User: The target is a TetR-family bacterial regulatory protein from Pseudovibrio: MTKKRLAPEDWFIAGFEALAKSGPAGLKVEPIARDLQTTKGSFYWHFKDLSHFKKALLERWRVLATEDVIASVQEVGTGGDRLVALTQKATTATGDLASLKIETTIREWARHDELAAETMAQIDAHRIKYVFDALEYEGPDKQTRAQLIYAAHLGLKLLRVSAGIKGRAERHMLLNLLKIGEDNVHLQDK
The starting binder is a nanobody: QVQLVESGGGLVQAGDSLTLSCAASGRTSSIRTMGWFRQHPGKEREFVASIFWLLGLTYYADSVKGRFTISRDDVKNMVYLQMNSLKPEDTAVYYCAARNVPSKSPEAEDWDYWGQGTQVTVSS
What is the site like?

Advisor: It is mostly helical. The target presents acidic Glu9, Asp10, Glu17 and Asp35, hydrophobic residues including Ile13, Phe16, Leu36 and Ile102, and a loop carrying Lys4 and Leu6. Numbering is sequential along each chain, rather than by an antibody scheme. Every structure and binding outcome here is computed, not measured.

User: What does p.Arg32Ala do in the nanobody's CDR1?

Advisor: Predicted binding is reduced, so the starting design remains the current lead. Arg32 forms salt bridges with target Glu17 and Asp35, which a small, neutral alanine cannot make. That probably explains the loss, although the model cannot place this variant reliably.

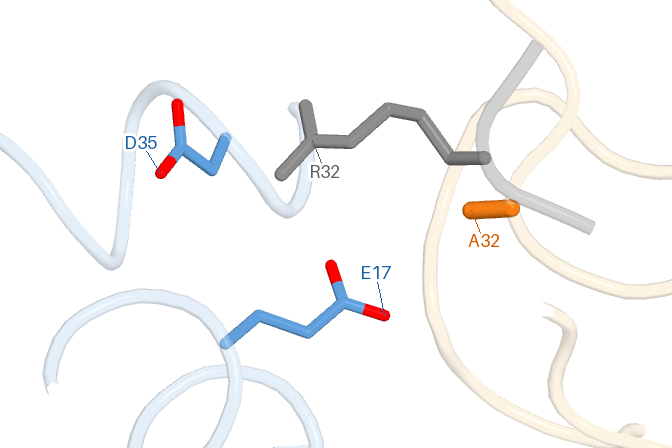
The p.Arg32Ala site, with the old side chain gray, the new one orange, and target Glu17 and Asp35 blue. Throughout, dashed lines are the polar contacts of just the one model drawn; the description keeps to bonds found in a majority of the models.

User: How about p.Phe52His in CDR2 with p.Glu107Tyr in CDR3?

Advisor: Predicted binding is improved, and both mutations carry forward. His52 keeps phenylalanine's contact with target Ile13 and adds contact and a hydrogen bond with Glu17. Tyr107 gives up glutamate's salt bridge to target Lys4, and binder Pro102 loses touch with Glu17. A polar ring plausibly suits this partly oily, partly acidic spot, but the round does not separate the two mutations.

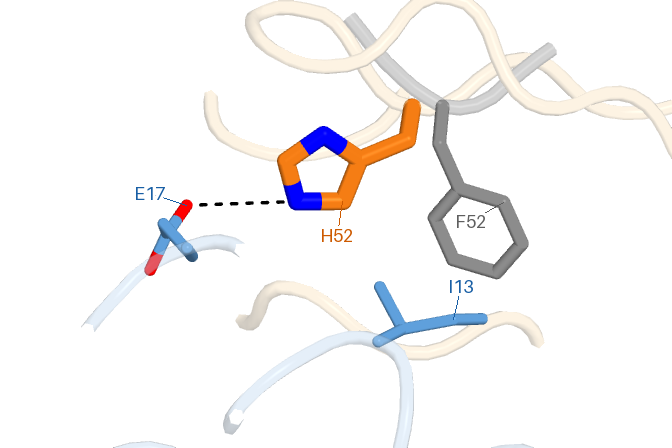
The p.Phe52His mutation with target Ile13 and Glu17.

User: What happens with p.Arg32Lys and p.Tyr107Gly?

Advisor: This pair is less likely to bind than the current lead, by the model, and is dropped. Lys32 pairs with target Glu17 but not Asp35, and binder His52 loses its hydrogen bond. Neither residue at 107 makes a lasting target contact. Arginine's broader charged group may span the two acids better, though glycine could also loosen CDR3.

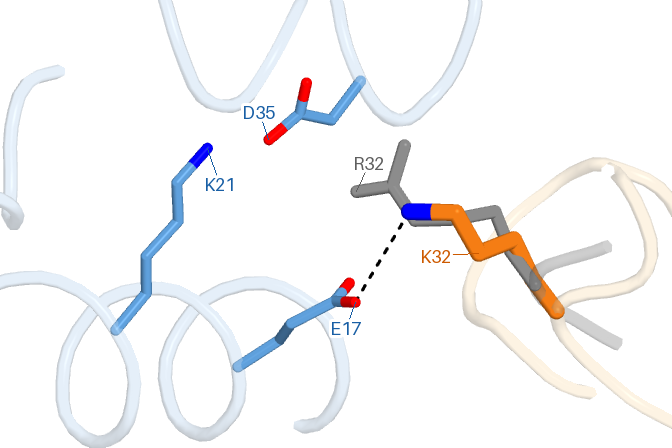
The p.Arg32Lys mutation with target Glu17, Lys21 and Asp35.

User: And p.Val101Leu in CDR3?

Advisor: Predicted binding is essentially unchanged, so valine stays. In the current lead, Val101 has no consistent partner, whereas the longer leucine reaches target Lys4, Leu6 and Asp10. The added contact brings no clear benefit.

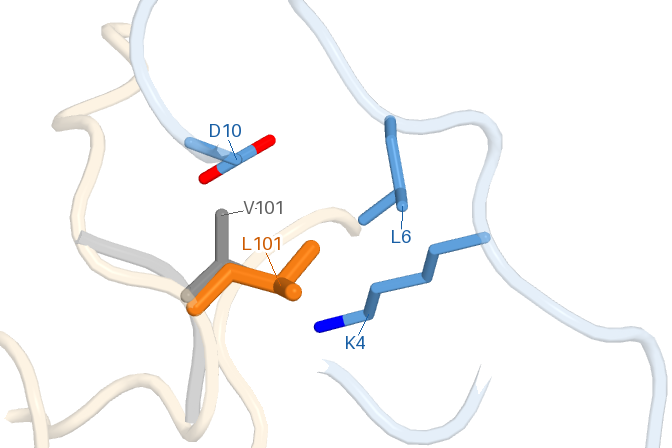
The p.Val101Leu mutation with target Lys4, Leu6 and Asp10, the old binder superimposed on the new pose.

User: What about p.Ser103Met with p.Ser105Gln, in the same loop?

Advisor: Predicted binding is much weaker, and both serines stay. Ser103 rests against target Asp10, while Ser105 makes no persistent contact. Longer side chains may crowd the loop's approach, but the variant's placement is too uncertain to confirm that or blame either mutation.

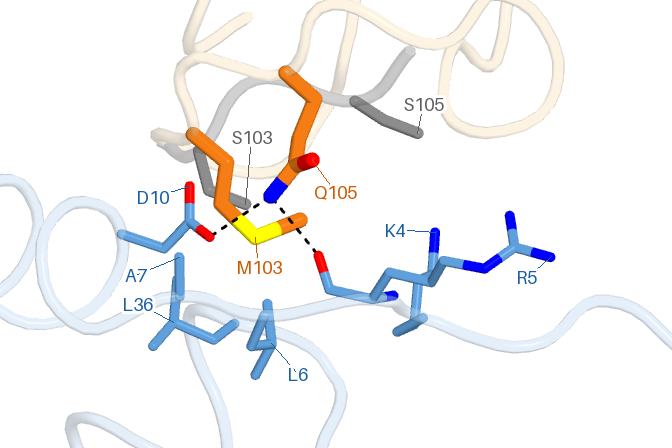
The p.Ser103Met and p.Ser105Gln mutations with target Lys4, Leu6, Asp10 and Leu36.

User: How does p.Leu54Arg in CDR2 fare?

Advisor: It gives stronger predicted binding and becomes the current lead. Leu54 simply lies against target Glu17. Arginine keeps that contact and adds salt bridges to Glu17 and Asp35 as the nanobody adjusts its position. This acidic patch appears to welcome another positive charge alongside binder Arg32.

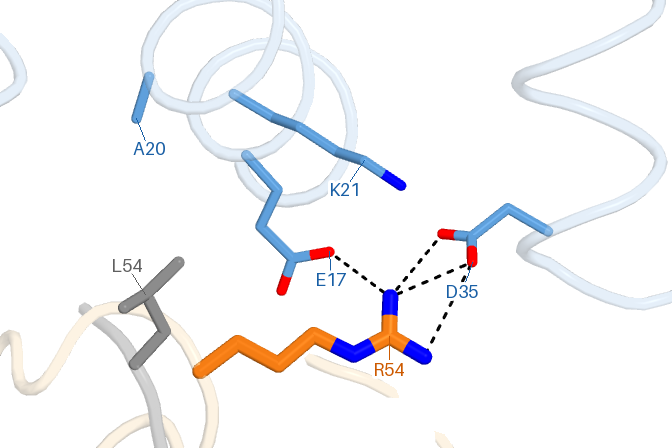
The p.Leu54Arg mutation with target Glu17, Ala20, Lys21 and Asp35.

User: What do p.Leu55Trp and p.Tyr59Trp do in CDR2?

Advisor: They sharply reduce predicted binding, and neither is kept. Leu55 touches target Phe16, Glu17 and Ile102; tryptophan loses Glu17 while adding Ile13 and Ala98. Binder position 59 trades target Leu64 for Ile13. The bulky rings may fit awkwardly, but the contacts alone do not explain so large a loss.

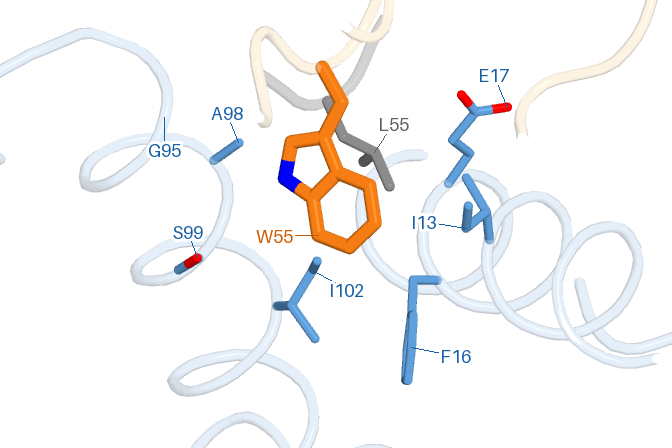
The p.Leu55Trp mutation with target Ile13, Phe16, Glu17, Ala98 and Ile102.

User: And p.Leu55Tyr with p.Tyr59Leu?

Advisor: By the model, this variant is far less likely to bind, so the current lead stands. No dependable arrangement emerges to show what replaces Leu55's contacts, or Tyr59's contact with target Leu64. Tyrosine may be too large or polar at 55, but removing the ring at 59 could matter too.

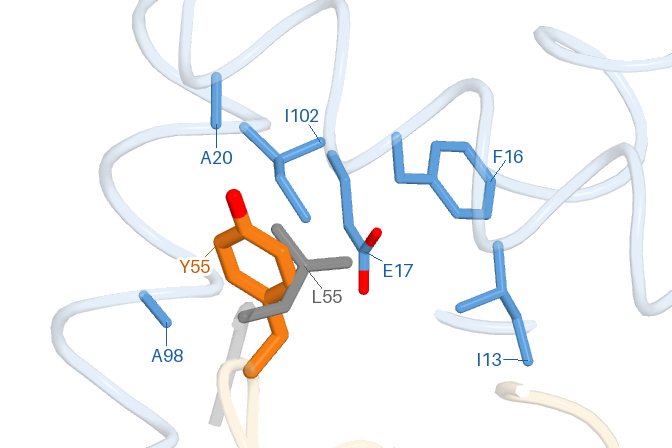
The p.Leu55Tyr mutation with target Phe16, Glu17 and Ile102.

User: What comes of p.Arg54Tyr with p.Leu55Met?

Advisor: Predicted binding is weaker, and the pair is set aside. The nanobody sits differently, with Tyr54 touching target Glu17, Ala20 and Ala98 but lacking arginine's salt bridges. Met55 retains target Phe16 and Ile102 and loses Glu17. The missing charge is a plausible cause, though this round does not isolate it.

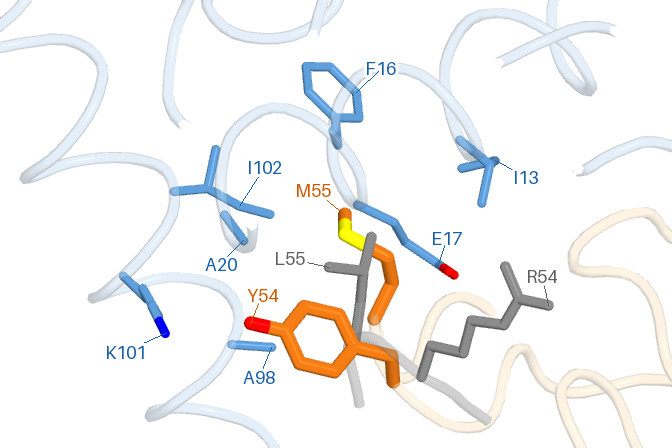
The p.Arg54Tyr and p.Leu55Met mutations with target Phe16, Glu17, Ala20, Ala98 and Ile102.

User: How about p.Leu57Arg in CDR2 with p.Asp110Tyr in CDR3?

Advisor: Predicted binding is greatly reduced, so neither carries forward. In the current lead, Leu57 meets target Ile102 and Asp110 has a backbone hydrogen bond with target Lys4. Arginine would put charge beside a hydrophobic residue, and tyrosine would remove an acid near a lysine. Either could hurt, but the model offers no trustworthy complex to check.

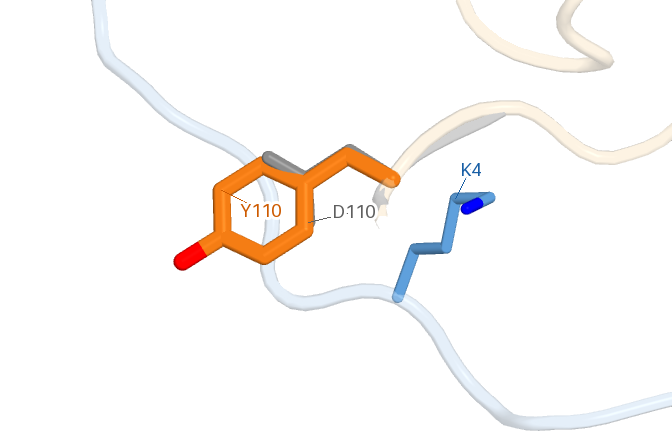
The p.Asp110Tyr mutation with target Lys4, the variant superimposed on the earlier design's pose.

User: What about p.Arg32Ser with p.Leu55Ile?

Advisor: The pair has far weaker predicted binding and is discarded. Ser32 loses arginine's salt bridges and its hydrogen bond to the backbone of target Asp35. Ile55 keeps leucine's partners and adds target Ile13. As the nanobody moves, its Tyr59 gains a hydrogen bond to target Glu9, but its Arg54 loses the Asp35 bridge. Disruption at the acidic patch fits the earlier Arg32 results, although isoleucine may contribute.

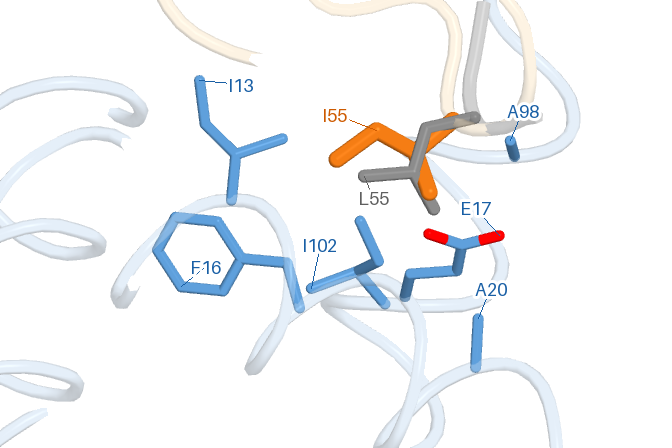
The p.Leu55Ile mutation with target Ile13, Phe16, Glu17 and Ile102.

User: What does p.Asp112Gly do in CDR3?

Advisor: It reduces predicted binding, so aspartate stays. Asp112 forms a salt bridge with target Lys4, whereas glycine only grazes Thr2. The lost charge pairing probably matters, and extra loop flexibility may too.

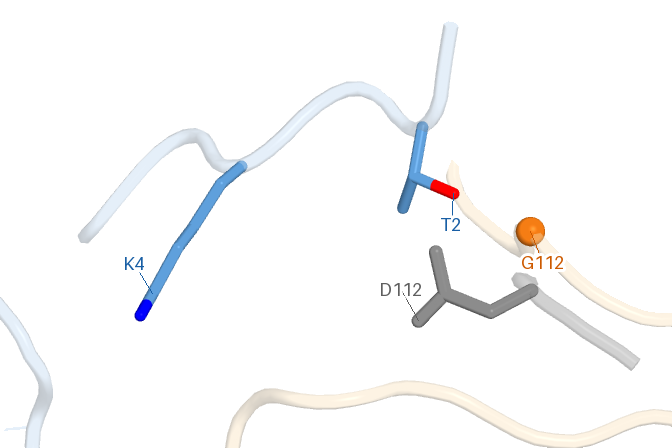
The p.Asp112Gly mutation with target Thr2 and Lys4.

User: And p.Leu57Phe with p.Tyr107Glu?

Advisor: This design is more likely to bind, by the model, and becomes the current lead. Phe57 touches target Ile102, as leucine does, and position 107 returns to glutamate with no stable contact before or after. The ring may cover the hydrophobic surface better, but the unchanged partners leave the gain unexplained, and neither mutation can take sole credit.

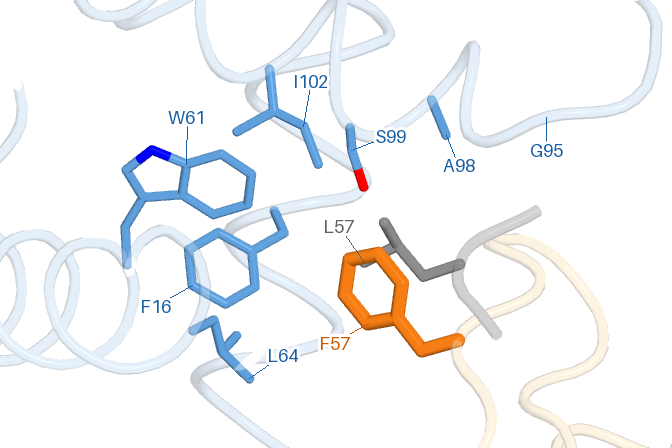
The p.Leu57Phe mutation with target Phe16, Trp61, Leu64 and Ile102.

User: What happens with p.Arg32Glu?

Advisor: Predicted binding is much weaker, and arginine is retained. Glutamate replaces its salt bridges and hydrogen bond with a negative charge near target Glu17, suggesting repulsion. Binder His52 also loses Glu17, and Arg54 loses its Asp35 bridge. New contacts from binder Phe57 to target Phe16 and Leu64, and a hydrogen bond from binder Tyr59 to target Glu9, do not compensate.

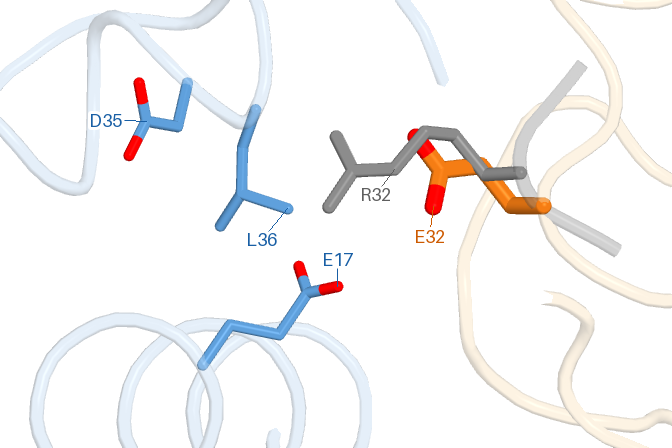
The p.Arg32Glu mutation with target Glu17, Asp35 and Leu36.

User: How does p.Ser103Thr fare?

Advisor: Predicted binding is sharply reduced, so serine stays. Ser103 touches target Glu9 and makes side-chain and backbone hydrogen bonds with Asp10; threonine merely rests against Asp10. The nanobody repositions, losing the Arg32 hydrogen bond and Arg54 bridge to target Asp35, plus Val101's contact with target Leu6. Meanwhile, binder Phe57 gains target Phe16 and Leu64, and Tyr59 reaches target Glu9. The extra methyl group seems to upset a close fit, with effects across the interface.

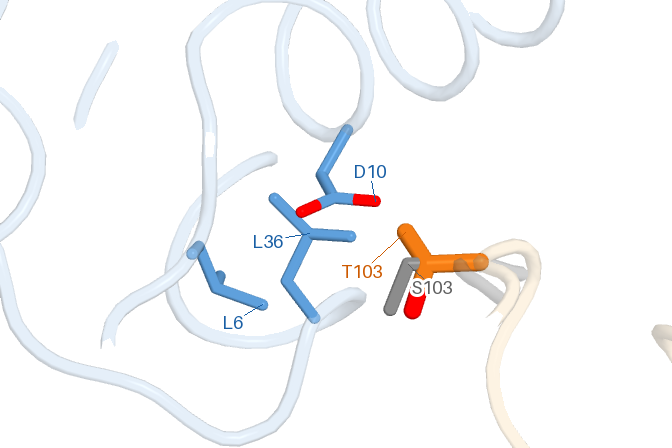
The p.Ser103Thr mutation with target Leu6, Asp10 and Leu36, the old binder superimposed on the new pose.

User: Which design is best overall?

Advisor: The current lead, carrying p.Phe52His, p.Leu54Arg and p.Leu57Phe, has much stronger predicted binding than the start, with moderate confidence in its modelled interface.
Its sequence is: QVQLVESGGGLVQAGDSLTLSCAASGRTSSIRTMGWFRQHPGKEREFVASIHWRLGFTYYADSVKGRFTISRDDVKNMVYLQMNSLKPEDTAVYYCAARNVPSKSPEAEDWDYWGQGTQVTVSS

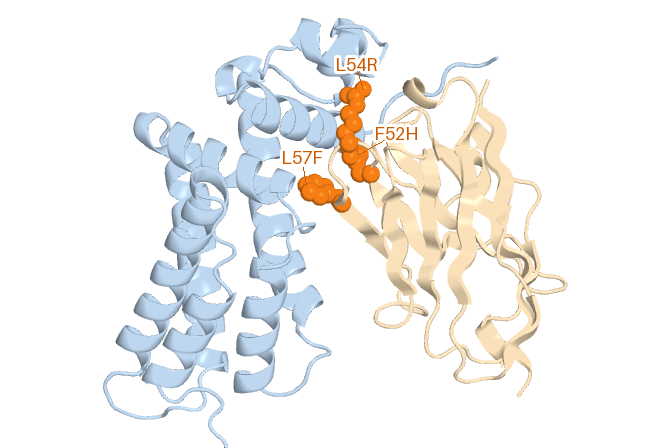
The final complex, with the target pale blue, the binder pale orange, and side chains differing from the start as orange spheres.

User: What does this target want from a binder?

Advisor: The predictions favor arginines at binder positions 32 and 54, both pairing with target Glu17 and Asp35, and a small hydrogen-bonding serine at 103 against target Asp10. Aspartate is preferred to glycine at 112, although its bridge to target Lys4 is not evident in the final complex.

More tentatively, since these positions change only in paired mutations, they favor a polar histidine ring at 52 by target Ile13 and Glu17, leucine at 55, and hydrophobic phenylalanine at 57 against target Ile102. They argue against removing or reversing the charge at 32, enlarging 103 and, less certainly, putting large rings at 55. Extra contacts elsewhere are a poor trade for the modelled salt bridges and hydrogen bonds to the target's acids.